A glutamate on the face of a helix, with a tyrosine one turn before it and a second glutamate one turn after, marked the site we're going to look at. It belonged to our target, an Lrp/AsnC family transcriptional regulator from an unclassified Stenotrophomonas, and the binder was a nanobody. Every structure and every verdict on binding here came from computation, not experiment.

Here was the target: MSLVMVLEIESGVTLDNVAQTLRTLEATIDRNRFIRGGLLPGSKCGFGLKVHPVSVPVRTRHVHVEWEVGLTMTFHFRAAYMLDSLTDIYALIELFAEQHRHRFVLSFQYERVYAVRDEAGLDLVWKIS

And here was the starting nanobody, numbered sequentially rather than by an antibody scheme: EVQLVESGGGLVQPGGSLRLSCAASGRNFNFATMAWYRQAPGKGRELVAGIYFSGRAKYADSVKGRFTISRDNAKNTLYLQMNSLRPEDTAVYYCAASKKVRTGGGSWLIENMDYWGQGTLVTVSS

The predicted pose of the binder on its target:
């Protein structure tokens, strides 16, 4: 069974910003065409990237913020590897939050919030279900 | 509700080793930043080491090279391996957890711990 996590990042973020974090993690980036995706290092969780040339509202349900999304990452993994995959995804968002100031929301399929970054810091939501 | 229960404290000679454990339980206990703090008699509580869910760790200068923090996310257990123990390491050691990580200008791991264990006593004495 395949699962999808979504990271919505505030407009103003660039592919270079995300690439910096990915390089620090030693992620494998697919360079055949454009920086569009790759694999996270531990779990080999697959990820994709989509830049929004025109920013869009945050799609995650029940998240009401004034900022708009400039870049979306999706993370694809099988349920059997969920803990390892989440470990890698959290390494990414923890490091991104250290390296850059952009706000973001991490969710399960835009439905359940897992983490929120605002100006005060990174909130790792304890109640996931 | 989250519960944190420390174990592994005891009496040890200088130069010796101990391994502390902290069992975390409770509904929806995931993704927390965790840390070990200690409090010596007559002193304030101080950070010893902290660790993110991802396994990235940070240490107080006084313990770098001697102590190793680790976590097993499958078991929701936090560990502190203490080597080359000194009399000044004598303290009650506390397991702590937080759902928030401060970014931008402050210590990344150590702020606003939400949950605390009851503590385990470590005595380093001849």
């Amino acid at each position: 069974m395949s699962l999808v996590m979504v990271l919505e990042i505030e407009s103003g973020v660039t592919l270079d910003n995300v690439a910096q974090t990915l390089r620090t993690l030693e992620a494998t980036i697919d360079r055949n065409r454009f920086i569009r995706g790759g694999l996270l290092p531990g779990s080999k969780c697959g990820f994709g990237l989509k830049v929004h040339p025109v920013s869009v509202p945050v799609r995650t349900r029940h998240v009401h913020v004034e900022w708009e999304v400039g870049l979306t990452m999706t993370f694809h993994f099988r349920a059997a590897y969920m803990l390892d995959s989440l470990t890698d995804i959290y390494a990414l968002i923890e490091l991104f939050a250290e390296q850059h100031r952009h706000r973001f929301v991490l969710s399960f399929q835009y439905e359940r919030v897992y983490a929120v970054r605002d100006e005060a810091g990174l909130d790792l939501v304890w109640k996931i279900s | 509700e989250v519960q944190l229960v420390e174990s592994g404290g005891g009496l040890v000679q200088p130069g010796g080793s101990l391994r502390l454990s902290c069992a975390a339980s409770g509904r929806n206990f995931n993704f927390a930043t965790m840390a070990w703090y200690r409090q010596a008699p007559g002193k304030g509580r101080e950070l010893v080491a902290g660790i993110y869910f991802s396994g990235r760790a940070k240490y107080a200068d006084s313990v770098k090279g001697r102590f190793t923090i680790s976590r097993d996310n499958a078991k929701n257990t936090l560990y502190l391996q203490m080597n080359s123990l000194r009399p000044e390491d004598t303290a009650v050691y506390y397991c702590a957890a937080s759902k928030k990580v401060r970014t931008g200008g402050g210590s990344w791991l150590i702020e606003n711990m939400d949950y605390w264990g009851q503590g385990t006593l470590v005595t380093v004495s001849s």

That glutamate was E94. From the binder's CDR2, S54 hydrogen-bonded to it and Y52 lay against it, while Y52 and R56 engaged the target's E98. Binder F31 and F53 rested on target L86 and Y90. In CDR3, V101 paired its backbone with that of L122, on a target strand. Each candidate was built on the best design so far, which I'll call the parent.

The first candidate combined F31I and K100Y, and predicted affinity decreased sharply. Binder F31 had covered target L86 and Y90, and K100 had lain against target D123. With a ring removed from CDR1 and a charge from CDR3, the nanobody could not be placed reliably, and neither replacement could be singled out.

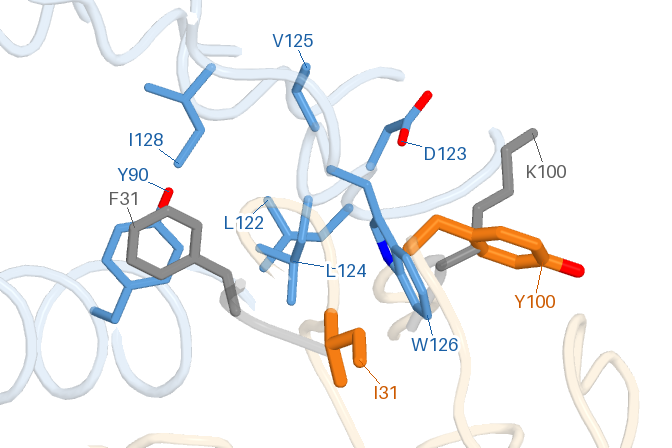
K100Y and F31I are laid onto the parent's pose near target Y90 and D123, with old side chains gray, new ones orange and target residues blue. Dashes in these pictures mark polar contacts in a single prediction; only those that persist from model to model count as bonds in the text.

Next came T103S in CDR3, and the modelled interface improved. The threonine had touched target A97 and hydrogen-bonded to R117, whereas serine only grazed R117. But the pose shifted, bringing binder Y52 against target E98, K100 against L122, and the F53 backbone into a hydrogen bond with E94. Losing a methyl group perhaps let the nanobody settle differently. This became the parent.

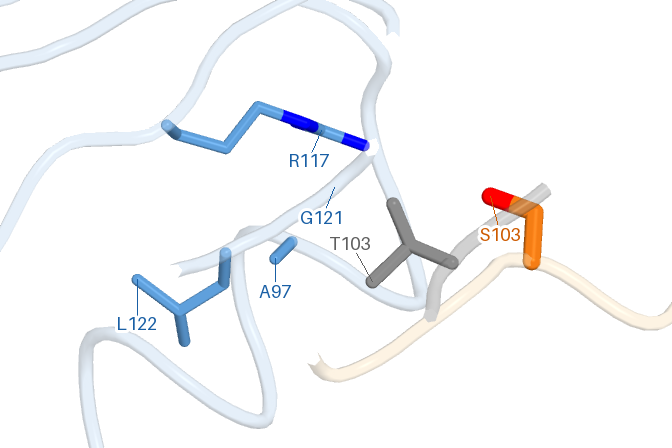
T103S is shown with target A97, R117 and L122.

With F31W, Y52R and V101Y, the modelled interaction got weaker. Binder R52 lacked the tyrosine's hydrogen bond to target E98, and binder K58 lost its salt bridge there. The new Y101 bonded to E98 instead, apparently without making up the difference, while position 31 still only brushed target L124.

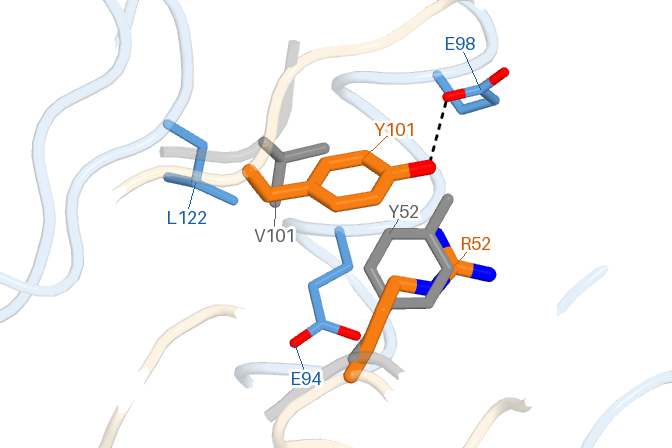
V101Y and Y52R appear beside target E94, E98 and L122.

The combination of S54V, R56I and V101Q was expected to reduce affinity greatly. In the parent, S54 had hydrogen-bonded to target E94, R56 had paired with E98, and V101 had rested on L122. No dependable pose emerged, possibly because two greasy side chains now replaced partners of the glutamates.

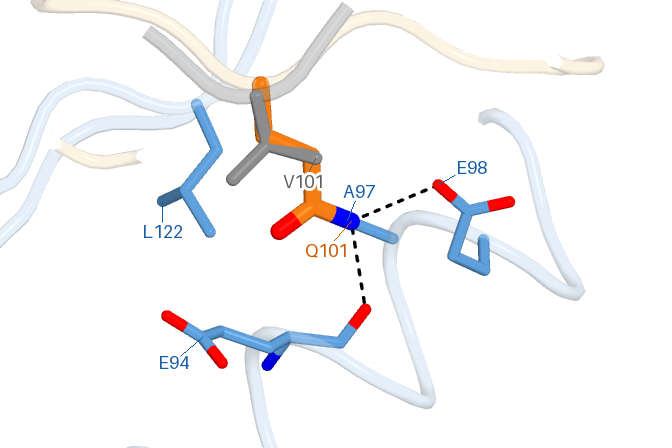
V101Q is drawn with target E94, A97, E98 and L122.

What about S54H alone? The modelled interface deteriorated badly. Serine had nestled against target Y90 and A91, holding E94 through both backbone and hydroxyl. Histidine left no convincing pose, which suggested too little room for a ring against this helix.

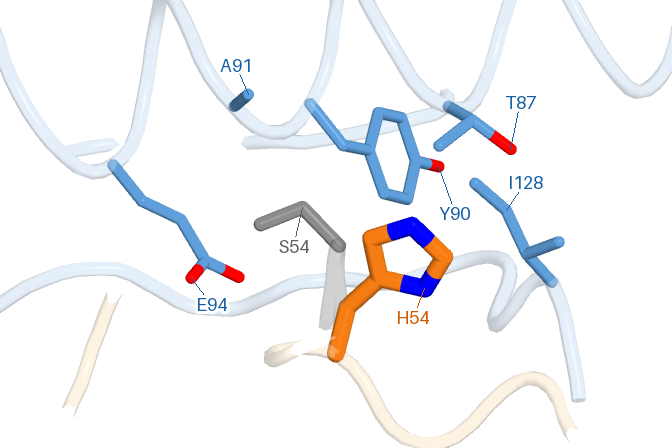
S54H is shown among target T87, Y90, A91 and E94.

For N30H with R56K, predicted affinity decreased. Binder H30 touched target W126 and I128 but gave up asparagine's hydrogen bond to the W126 backbone. Binder K56 kept the salt bridge to target E98 without arginine's packing against A91 and L95, so the same charge did not supply the same contacts. Binder S54 also lost its backbone bond to E94.

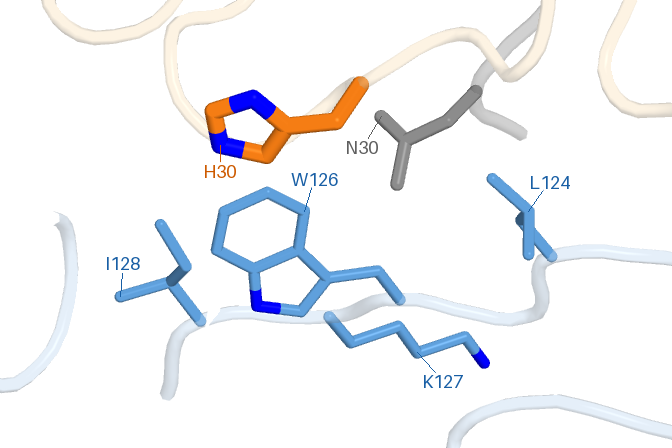
N30H appears with target L124, W126, K127 and I128.

When N30R was paired with S54K, the modelled interaction got much weaker. Two short hydrogen-bonding residues, partners of target W126 and E94, had become long cations, and the pose was left uncertain. Lysine might seem a natural match for E94, but its length probably counted against it.

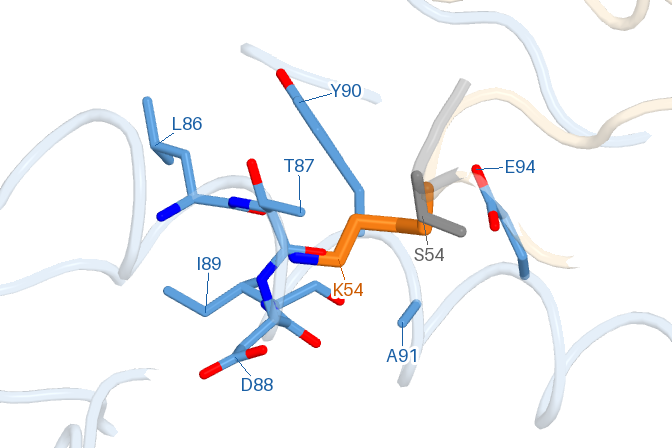
S54K is laid onto the parent's pose near target Y90, A91 and E94.

A single replacement, K100W, was expected to reduce affinity. Tryptophan spread across the target from A120 to D123, but it could not reproduce lysine's salt bridge to D118. The pose shifted too, and CDR1 traded old contacts for new ones. Beside these aspartates, a positive charge seemed more useful than a broad ring.

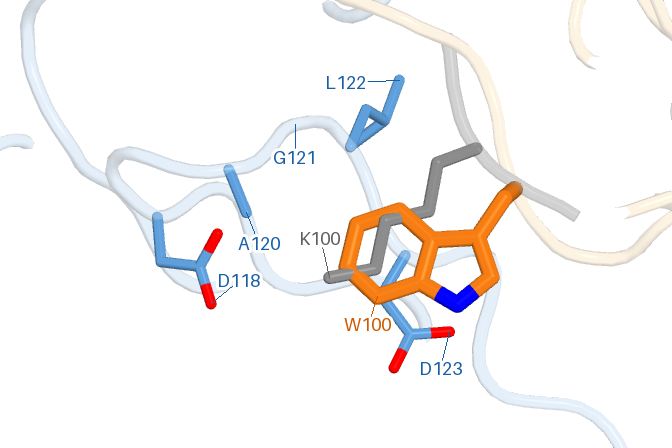
K100W is drawn beside target D118, A120, L122 and D123.

The modelled interface deteriorated with F53P and S98G. Binder P53 still touched target Y90 and L124, but lost I128 and the backbone hydrogen bond to E94, as you'd expect of a residue without an amide hydrogen. Binder G98 merely skimmed target W126. The pose also moved, so I can't blame proline alone.

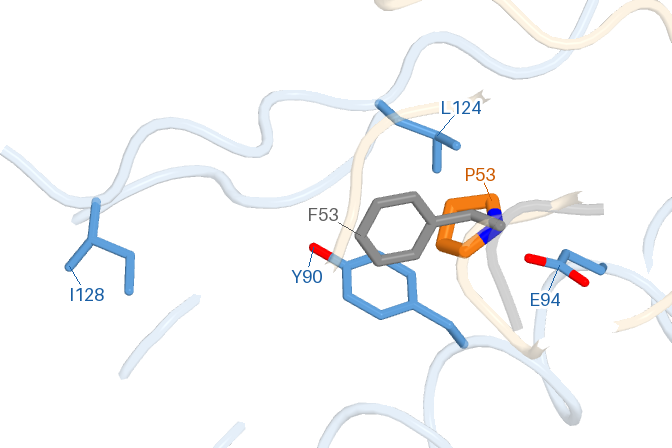
F53P is shown with target Y90, E94, L124 and I128.

Another candidate carried F31M, V101Y and W108H, and its predicted affinity decreased. Binder Y101 kept the backbone pairing with target L122 and added a hydrogen bond to E94, but Y52 stopped packing against E98. Neither M31 nor H108 found a lasting partner on the target.

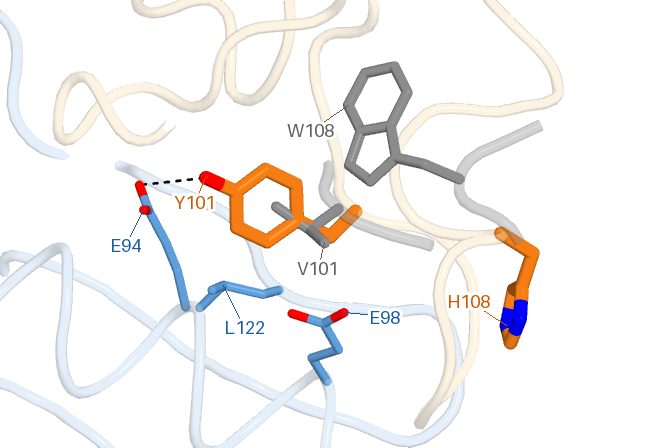
V101Y and W108H appear near target E94, E98 and L122.

With F53I and S54H together, the modelled interaction got far weaker. Both original residues had leaned on target Y90 and hydrogen-bonded to E94, and their replacements gave no trustworthy pose. Since S54H had done that alone, we learned little about isoleucine.

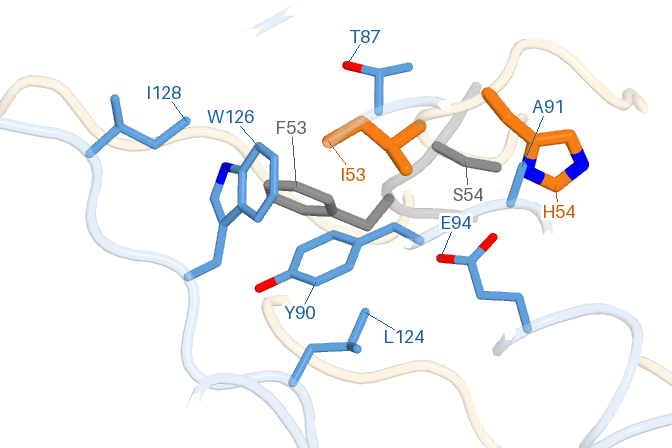
S54H and F53I are drawn with target Y90, A91, E94 and L124.

Then came S54N, and predicted affinity decreased steeply. Asparagine is polar and only modestly larger than serine, yet the nanobody again had no reliable placement. The space between target Y90, A91 and E94 apparently called for small size as well as hydrogen bonding.

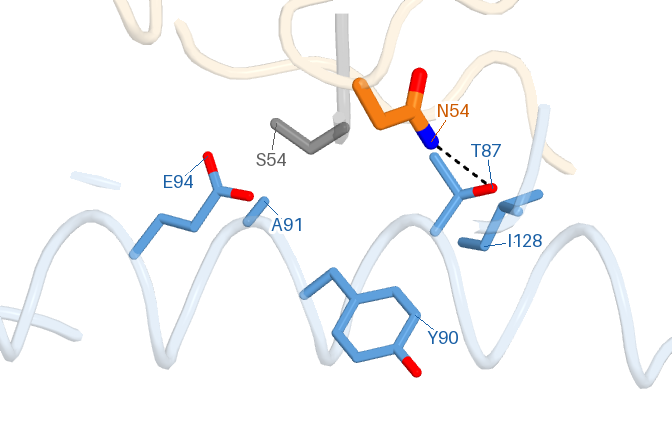
S54N is shown among target T87, Y90, A91 and E94.

The pair N30V and Y52N was expected to reduce affinity severely. Valine had no polar group to offer the target's W126 backbone, and asparagine lacked the ring that had lain across E94 and E98. Without a credible pose, those remained plausible explanations only. The parent still carried just T103S.

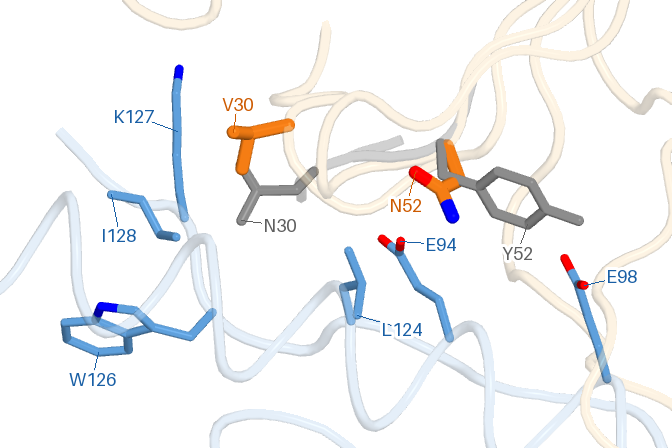
N30V and Y52N are laid onto the parent's pose near target E94, E98 and W126.

With A32P and R102K, the modelled interface improved greatly. In CDR1, proline kept alanine's contact with target L124 and may have stiffened the loop. In CDR3, lysine hydrogen-bonded to the backbone of target A120, which arginine had only grazed. Target E98 lost its salt bridge to binder K58, but gained packing from V101 and a backbone-to-backbone bond with G104. The replacements shared the credit, and both entered the new parent.

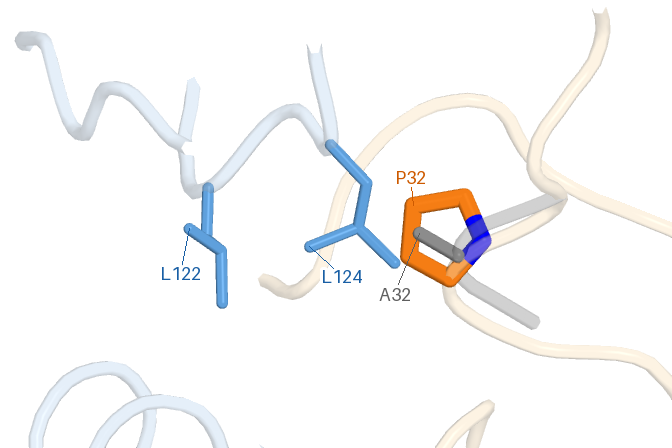
A32P appears beside target L122 and L124.

On that parent came T33V, A57T and K102Y, and predicted affinity increased. Binder positions 33 and 57 had no stable target contact before or after. Y102 gave up the bond to target A120 and only brushed the surface, while binder R27 approached the like-charged target K127. The contacts didn't explain the gain, but all three replacements were carried forward.

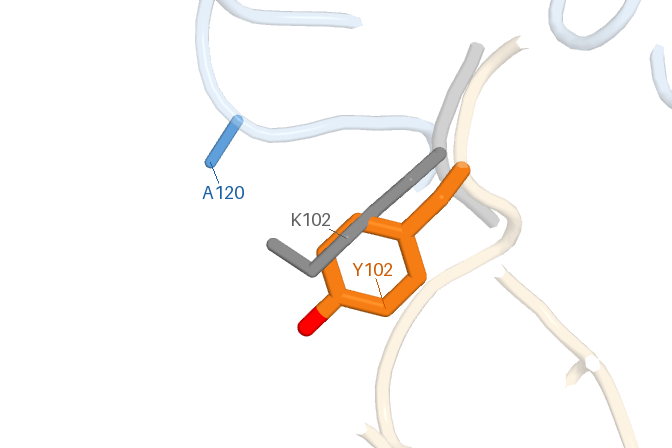
K102Y is drawn with target A120.

For N30F, F53N and S107E, the modelled interaction got much weaker. Binder F30 added contact with target K127, but N53 lost both the packing against Y90 and the backbone bond to E94. Binder E107 also set a negative charge beside target E98, where repulsion probably added to the cost.

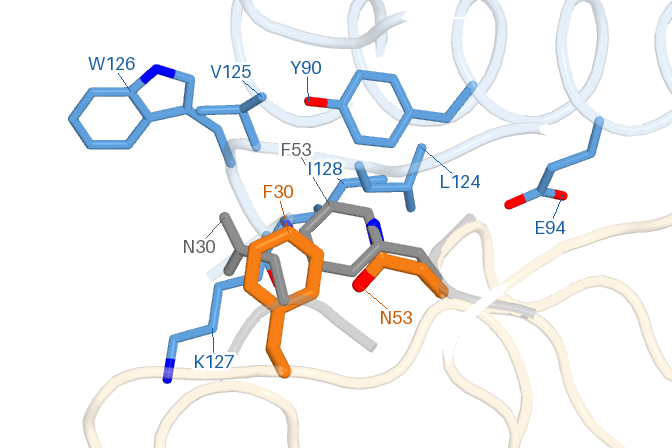
N30F and F53N are shown with target Y90, E94, L124 and K127.

With Y52N and S103E, the modelled interface deteriorated sharply. Binder E103 formed a salt bridge with target R101, which serine had scarcely reached. However, binder N52 lost tyrosine's hold on target E98, and R56 came away from A91 and L95. The new charge pair apparently couldn't offset a looser grip on the helix, and the parent stayed.

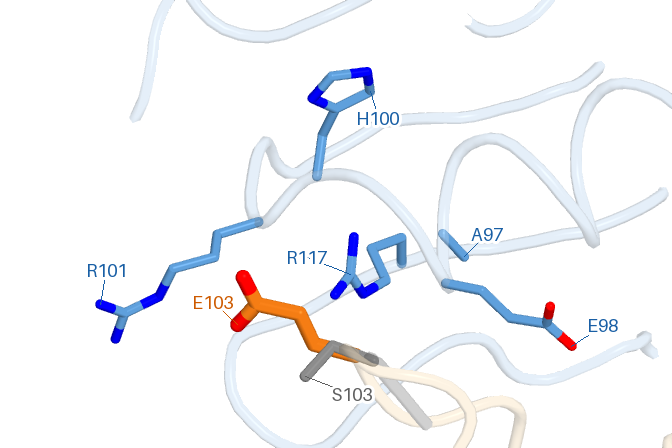
S103E appears among target A97, E98, H100, R101 and R117.

So the best design carried A32P, T33V, A57T, R102Y and T103S relative to the start, with a confident modelled interface and far higher predicted affinity. Its sequence was: EVQLVESGGGLVQPGGSLRLSCAASGRNFNFPVMAWYRQAPGKGRELVAGIYFSGRTKYADSVKGRFTISRDNAKNTLYLQMNSLRPEDTAVYYCAASKKVYSGGGSWLIENMDYWGQGTLVTVSS

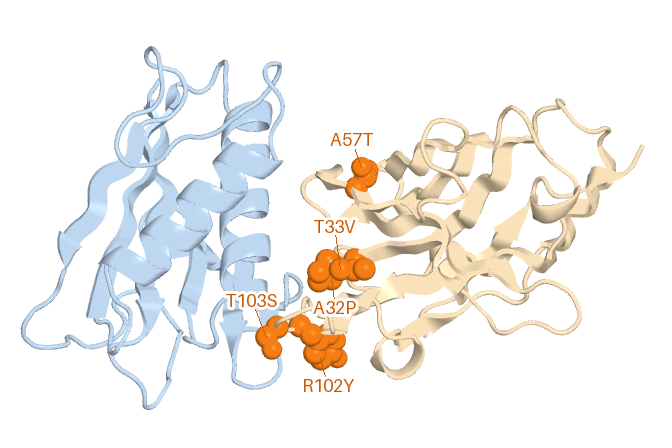
The whole final complex is shown with the target pale blue, the binder pale orange and side chains that differ from the start as orange spheres.

What, then, did this target want from a binder? Along its helix, the predictions favored a CDR2 with Y52 lying across E94 and E98, F53 covering Y90 while its backbone bonded to E94, and R56 packed against A91 and L95. The clearest preference was for the small hydroxyl side chain of binder S54, where histidine and asparagine were each tested alone; its neighbors were only changed in combinations.

Toward the target's strand and loops, the predictions favored a positive K100 beside D118 and D123, a compact V101 paired with the L122 backbone, and serine over threonine at binder position 103. Binder P32 against target L124 belonged to the largest gain, though its own share was never isolated. The things to avoid were anything larger than serine at binder position 54 and trading the charge at 100 for bulk, along with, less certainly, removing the rings at 52 and 53 or placing an acid beside the target's E98.